The target was dihydrofolate reductase from Clostridiaceae.

Target sequence: MLSIIVAVAENNVIGGDNTLLWHIPEDLKRFKAITSGNTIVMGRKTFESLPGVLPNRKHVIITRDKSYTVDNENVEVIHSLSEVINKYKNSSETAFIIGGGEIYAQLIHNVDKLFLTKVFKSFDGDTSFPQIDSEEFSVDFESEIFTCEKSGLKYQFVDLVRK

Starting binder sequence: MDEEEIVEEMLEFWRNGEYEEFKEDAEEYLREYSNGDSEIVDEIQKEVNSPGFQMFFFQTDEDDFRKFLKKLIKKVR

Computed backbone of the complex, before any changes:
Amino acid sequence: MLSIIVAVAENNVIGGDNTLLWHIPEDLKRFKAITSGNTIVMGRKTFESLPGVLPNRKHVIITRDKSYTVDNENVEVIHSLSEVINKYKNSSETAFIIGGGEIYAQLIHNVDKLFLTKVFKSFDGDTSFPQIDSEEFSVDFESEIFTCEKSGLKYQFVDLVRK
Amino acid sequence: MDEEEIVEEMLEFWRNGEYEEFKEDAEEYLREYSNGDSEIVDEIQKEVNSPGFQMFFFQTDEDDFRKFLKKLIKKVR
């Protein structure tokens, strides 16, 4: 099973200027709970932004640079999107695409499920999530709307499944 | 304060999940330690304010976070 996990602002922004746009501790706890014990798939920039690998997860890095290597038993480097799709799309093994924006855009039409966090505020940023087609995906789950205690940001967990 | 004491102080914020407090303490402490070297402080601020660091902060274990802190402190020495 191939999935996306992402937090998205009201204006579809997901990032900007390589800085944090929002902080929602409960979203990060949910991210950990959903992805632990599974594979996380990311672009090279996203991987290199991590100070270290995340525990209890395989890391798959997509890069066109065939000389790029990582000396870590929990990290695999791959050079094609079709390799990720072929391995996970119809597998009982679950992989989560965690970004960045180019990887989301390239793979959204091949994922089985979207794990969204809708952040109910607009932010300025340079990276956006692709438009989600209601003919392609339907709502599987919606949480209640929560309010982040420290920031007052409202957010909701929404799971979408391929029709 | 020696390296181990600095590391343990910063670890306490991490253990308590106090992300914003960690960032403020780290910035203040490293600025003092670097004698106001703005280039080193700016580099550290970029790292701790990155989305990748936030993900790491909430999802790593104590041993790996301690290793990160020791690397961070070595940048200012």

All structures and binding outcomes described here were predicted from modelled complexes, and none was measured.

## Variant 1

Relative to the starting binder, E20Q + F53K + F58Y was predicted to bind far worse. Binder E20, in helix 2, had only grazed target H23, while in helix 4, F53 had rested on target P51 and F58 on target H23 and L28. The variant could not be placed reliably. Substituting a charged lysine for a ring facing proline may have been costly, but the mutations were not separated. The starting binder remained the parent sequence.

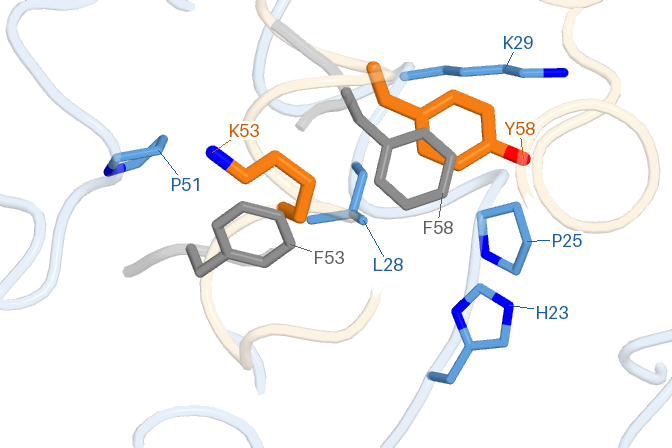
F58Y and F53K near target H23, P25, L28, K29 and P51, with old side chains in gray, new ones in orange and target residues in blue. Here and below, any dashes link polar atoms that lie close in one sampled model; the text follows the consensus of the predictions, so the two can differ.

## Variant 2

For F56M, the predicted result was much weaker binding. Binder F56, in helix 4, had lain against target loop residues P51 and G52, and with methionine no dependable pose emerged. Proline and glycine offer a shallow surface, which a flat ring probably covers better than a flexible chain. The mutation was discarded.

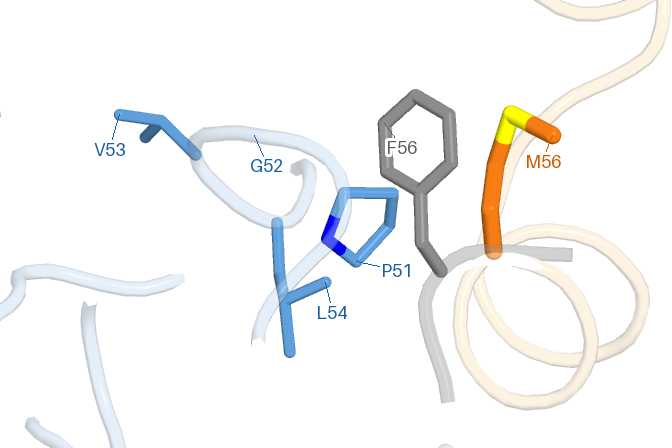
F56M beside target P51, G52, V53 and L54.

## Variant 3

With E21K, predicted binding held steady. Binder E21, in helix 2, had formed a salt bridge with target K150, whereas the lysine found no lasting partner. Tolerance of this charge reversal suggested that the bridge contributed little. The parent sequence was kept.

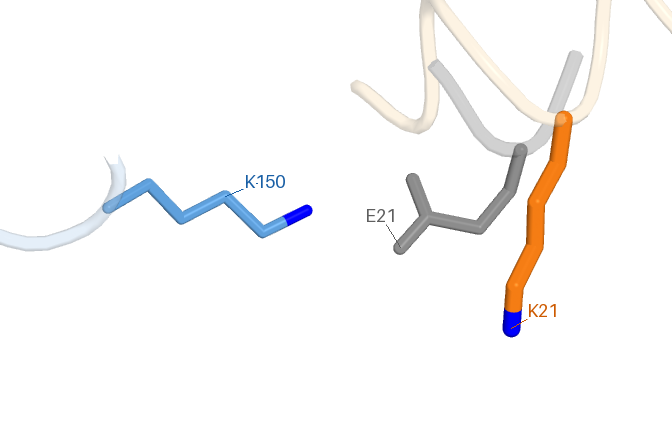
E21K and target K150.

## Variant 4

Compared with the parent sequence, E47P + G52A + F58Y was predicted to bind about equally well. In binder helix 3, P47 lost the glutamate's faint contact with target P51. In helix 4, A52 settled against target S49 and L50, which glycine had only brushed, and Y58 kept the contacts with target H23 and L28 while reaching P25 and hydrogen bonding to H23. Binder F56 gained target L54, but binder M55 lost target L50 and L54. Gains and losses may have cancelled, and nothing was carried forward.

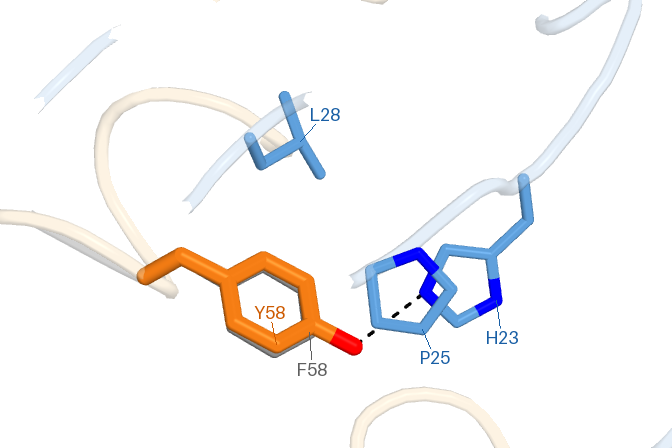
F58Y among target H23, P25 and L28.

## Variant 5

The expected effect of P51R + Q54D + Q59F was far poorer binding. In helix 4, binder P51 had touched target T19 and L20, and Q54 had lain against target L20, H23 and L28, hydrogen bonding to H23. Binder Q59 had contacted target F31, K32 and L54 and hydrogen bonded to R57. No reliable complex was obtained. New charges beside target L20 and the loss of a polar partner for R57 were both plausible causes. The variant was dropped.

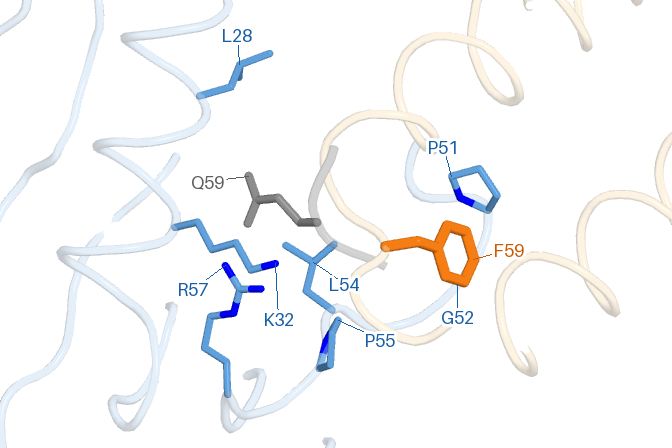
Q59F, with the variant laid onto the parent's pose, near target L28, K32, L54 and R57.

## Variant 6

Predicted binding fell sharply with F56P + F58M. The binder lost the ring facing target P51 and G52 and the ring facing target H23 and L28, and its position became uncertain. Proline lacks a backbone amide hydrogen and may also have distorted helix 4. The parent sequence was unchanged.

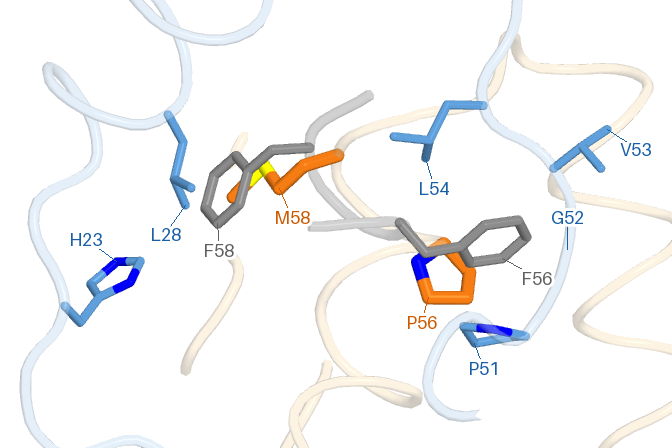
F58M and F56P, superimposed on the parent's pose, near target H23, L28, P51 and G52.

## Variant 7

Against the parent sequence, E21L + F56I was predicted to bind far worse. The mutations removed the salt bridge to target K150 and the ring over target P51 and G52, leaving no credible pose. Since the bridge had seemed dispensable in variant 3, the branched isoleucine was the likelier cause. Neither mutation was retained.

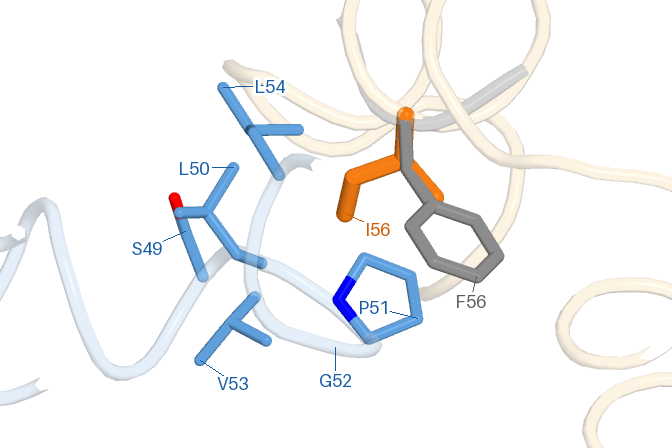
F56I, overlaid on the parent's pose, beside target residues S49 to L54.

## Variant 8

For Q54Y + F56L, the computed outcome was weaker binding. Binder Y54 still contacted target L20, H23 and L28, but hydrogen bonded to the I24 backbone instead of H23. Binder L56 held target P51 and lost G52. Elsewhere, binder M55 exchanged target F31 for P51, binder F58 reached target K29, and binder Q59 bonded to the target L28 backbone, while binder Y19 left target L20 and binder F53 left target P51. Added bulk at 54 and reduced coverage at 56 may have shifted the binder unfavorably. The variant was set aside.

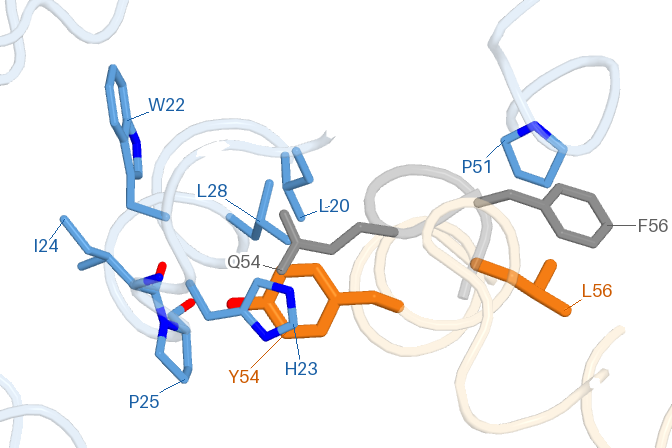
Q54Y and F56L with target L20, H23, I24, L28 and P51.

## Variant 9

Modelled binding worsened greatly with E21F + F56R. Binder position 21 could no longer pair with target K150, and a long, charged side chain replaced the ring on target P51 and G52. No trustworthy pose was found. The result was consistent with a need for an aromatic residue at 56, although that mutation was not isolated. The parent sequence stood.

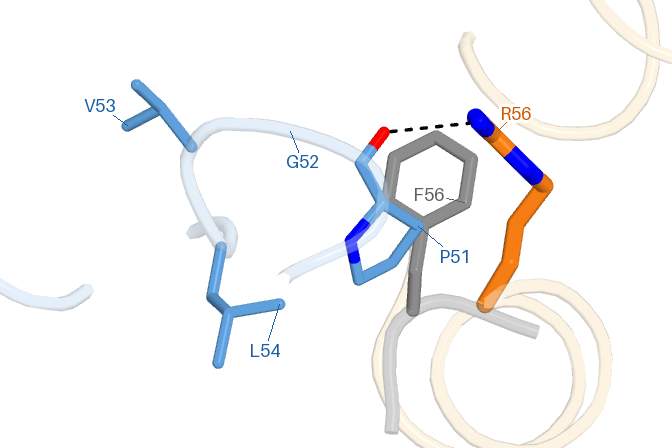
F56R facing target P51, G52, V53 and L54.

## Variant 10

Relative to the parent sequence, F58Y was predicted to bind better. The binder's tyrosine preserved the packing on target H23 and L28, extended it to P25 and added a hydrogen bond to H23. Binder Q59 also gained a hydrogen bond to the target L28 backbone. A ring bearing a hydroxyl appeared well suited to this partly polar, partly hydrophobic patch, which implied that the accompanying mutations in variants 1 and 4 had masked its benefit. This variant became the parent sequence.

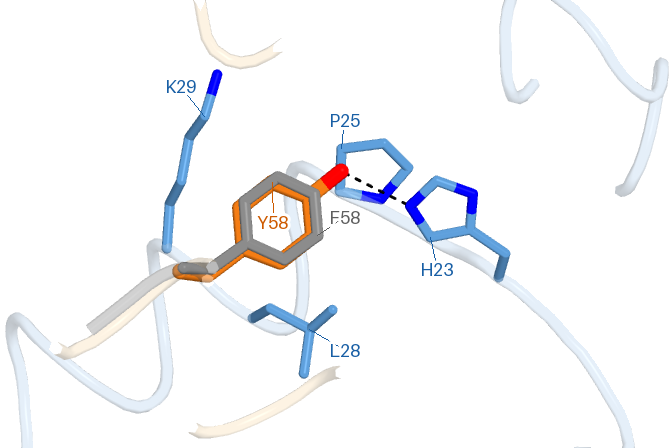
F58Y against target H23, P25, L28 and K29.

## Variant 11

The expected consequence of M55H + F56Y was poorer binding. Binder M55, in helix 4, had contacted the hydrophobic target residues F31, L50 and L54; histidine kept F31 and reached L28 but left the other leucines. Binder Y56 retained target P51 and G52 and added L54. Binder P51 lost target L20, and binder Q59 lost its bond to the target L28 backbone. A polar imidazole in a hydrophobic site was the more plausible liability. Both mutations were discarded.

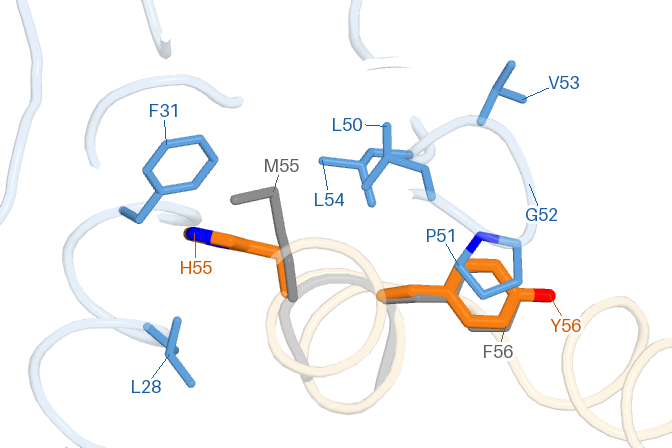
M55H and F56Y with target L28, F31, L50, P51, G52 and L54.

## Variant 12

Predicted binding deteriorated severely with G52N + F56L + Y58D. Asparagine added bulk where binder G52 had skirted target S49, L50 and P51, and leucine replaced the ring on target P51 and G52. Aspartate was probably too short and polar to reproduce the tyrosine's packing on target H23, P25 and L28. The complex could not be modelled with confidence, so the individual effects remained unknown. The parent sequence was kept.

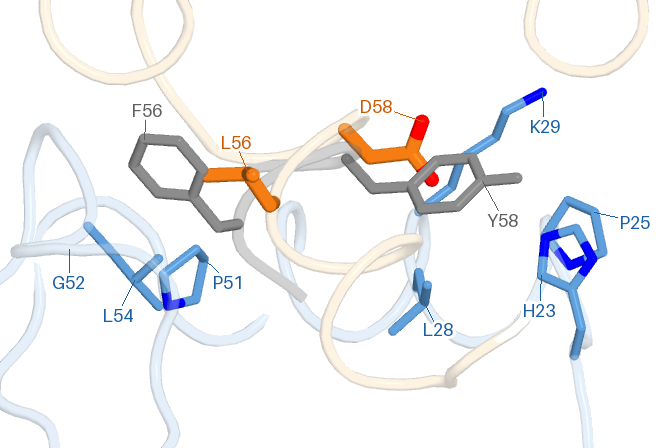
Y58D and F56L near target H23, P25, L28, P51 and G52.

## Variant 13

Compared with the parent sequence, Y19F + E20F + F68Y was predicted to bind about as well. In binder helix 2, F19 met target L20 and H23 as tyrosine had, and F20 made fuller contact with H23 than glutamate. In helix 5, Y68 stayed on target P51, and the backbone of binder Q59 gained a hydrogen bond to target K32. The rings at 19 and 68 seemed to matter more than their hydroxyls. The variant was not adopted.

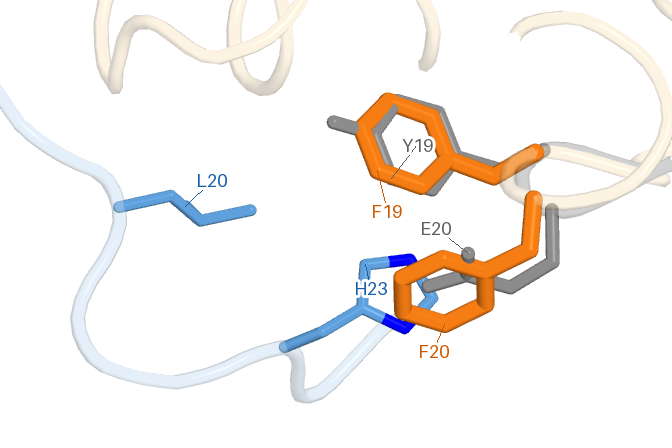
Y19F and E20F beside target L20 and H23.

## Variant 14

For P51N + Q54A, little change in binding was expected. Binder P51 had contacted target N18, T19 and L20, and binder Q54 target L20, H23 and L28; each replacement touched only L20. Binder Y58 gained target K29, while binder M55 lost target L54 and binder Q59 lost its bond to the target L28 backbone. That the interface could shrink without evident cost suggested that neither original side chain was essential. The parent sequence was retained.

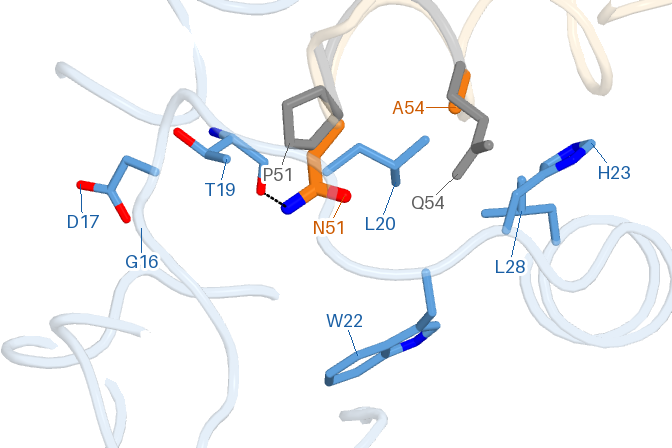
P51N and Q54A near target T19, L20, H23 and L28.

## Variant 15

Modelled binding stayed level with Q59H. The binder's histidine preserved the hydrogen bonds to target R57 and the L28 backbone, along with the packing on F31 and K32, and leaned on R57 in place of L54. Like glutamine, histidine can donate and accept hydrogen bonds, which probably made them interchangeable here. Q59 was kept.

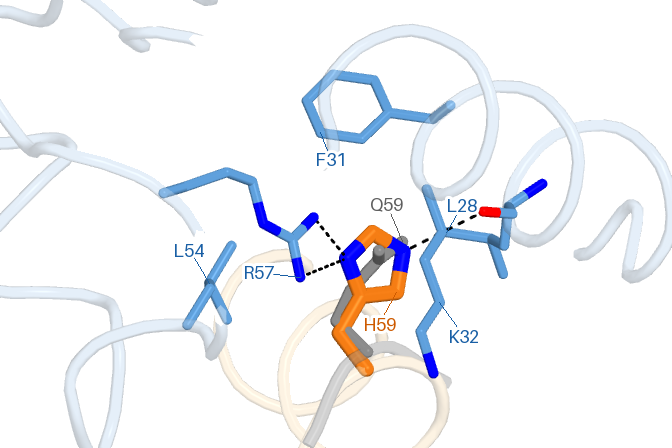
Q59H among target L28, F31, K32, L54 and R57.

## Variant 16

Against the parent sequence, Q54Y + D61Y was predicted to bind worse. Binder Y54 again contacted target L20, H23 and L28 and bonded to the I24 backbone, while Y61, in a binder loop, rested on target P55, which aspartate had scarcely reached. Binder N49 gained a backbone hydrogen bond with target L20, but binder M55 lost target L54 and binder Q59 lost its bond to the target L28 backbone. Together with variant 8, this suggested that a large ring at 54 disturbed neighboring contacts, though Q54Y was never tested alone. The variant was dropped.

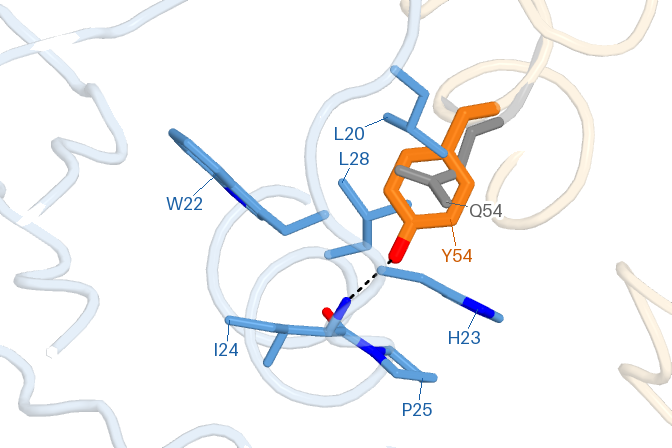
Q54Y with target L20, W22, H23, I24, P25 and L28.

## Variant 17

For Y19F + M55I + Q59D, the predicted result was stronger binding. Binder F19 remained on target L20 and H23, and binder I55 on target F31, L50 and L54. Binder D59 gave up target F31 and the bond to the L28 backbone, but kept K32 and L54, hydrogen bonded to K32 through its own backbone and formed a salt bridge with R57. Binder N49 also gained a backbone bond with target L20, binder Q54 bonded to target H23, and binder Y58 reached target K29. An acid beside these basic target residues offered an appealing explanation, but no mutation could be credited alone. All three entered the new parent sequence.

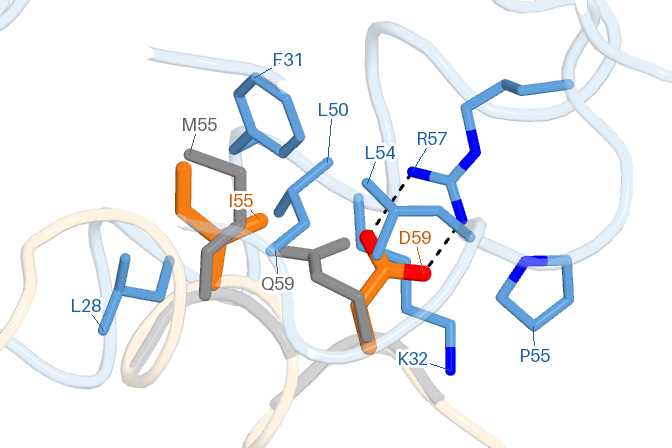
Q59D and M55I with target F31, K32, L50, L54 and R57.

## Variant 18

With F56Y, predicted binding was essentially unchanged. The binder's tyrosine covered target P51 and G52 just as phenylalanine had, and its hydroxyl found no evident partner. This supported the importance of the ring and pointed to M55H as the liability in variant 11, albeit in a different background. The parent sequence stayed the same.

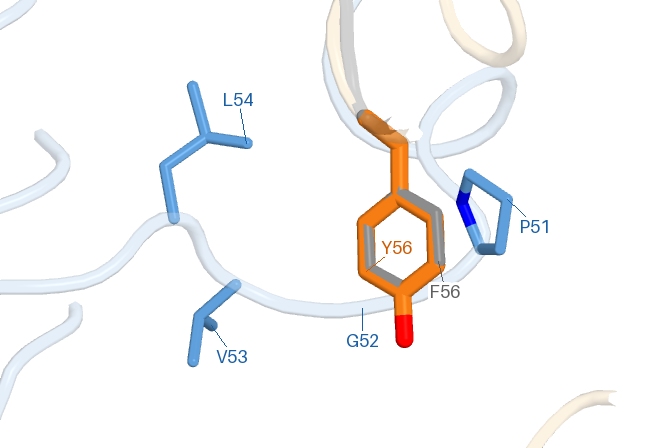
F56Y over target P51, G52, V53 and L54.

## Variant 19

Relative to the parent sequence, Q54A + F56Y was predicted to bind better. Binder A54 kept target L20 but relinquished the glutamine's contact with L28 and hydrogen bond to H23, while binder Y56 remained on target P51 and G52. Because F56Y alone had been neutral, the gain appeared to require Q54A, by itself or with the tyrosine. The contacts did not explain it. Alanine may have stabilized helix 4 or eased crowding, an advantage that P51N or the different background could have hidden in variant 14. Both mutations were kept.

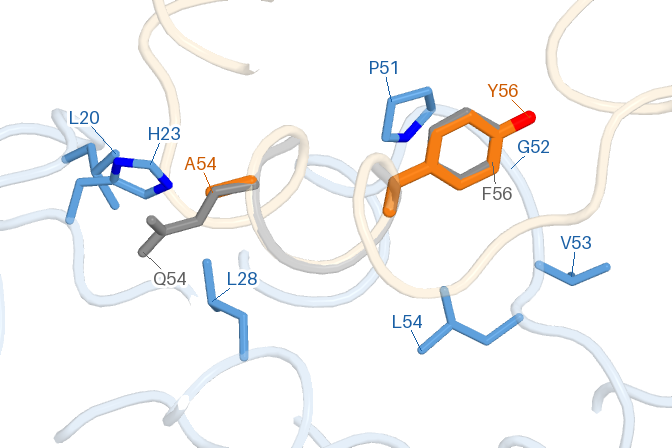
F56Y and Q54A with target L20, H23, L28, P51 and G52.

## The final design

Variant 19 was the best design overall, carrying Y19F + Q54A + M55I + F56Y + F58Y + Q59D. It was predicted to bind far better than the starting binder, and its interface was modelled with confidence.

Final binder sequence: MDEEEIVEEMLEFWRNGEFEEFKEDAEEYLREYSNGDSEIVDEIQKEVNSPGFAIYFYDTDEDDFRKFLKKLIKKVR

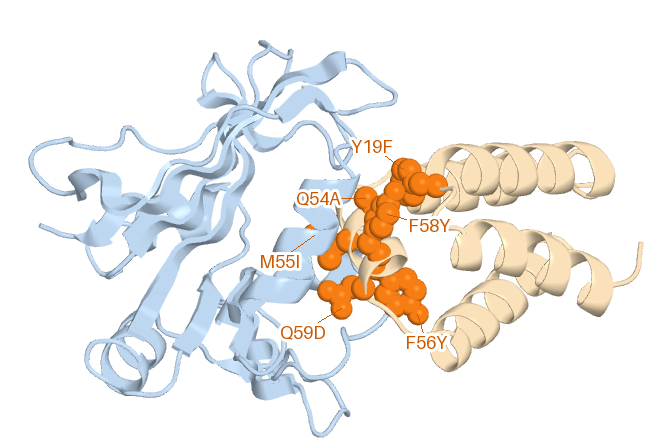
The final complex, with the target in pale blue, the binder in pale orange and side chains that differ from the start as orange spheres.

## What the target favored

The predictions favored an interface carried by binder helix 4. Position 56 called for phenylalanine or tyrosine over target P51 and G52, and every variant with a nonaromatic residue there fared worse. Position 58 favored tyrosine, which combined packing on target P25 and L28 with a hydrogen bond to H23. Position 55 suited a hydrophobic side chain, methionine or isoleucine, against target F31, L50 and L54. Position 59 suited a polar partner for target R57, with aspartate present in the best design, and position 54 did best with a small alanine beside target L20.

Around this core, the best design retained aromatic rings at binder position 19, against target L20 and H23, and at 53 and 68, against target P51. The salt bridge from binder E21 to target K150 appeared optional.

Above all, the predictions argued against removing the ring at binder position 56. On the weaker evidence of combined mutations, they also disfavored tyrosine or aspartate at 54, histidine at 55, lysine at 53, phenylalanine at 59 and nonaromatic residues at 58. Additional contacts did not reliably improve predicted binding, and matching each side chain's size and polarity to the target surface appeared to matter more.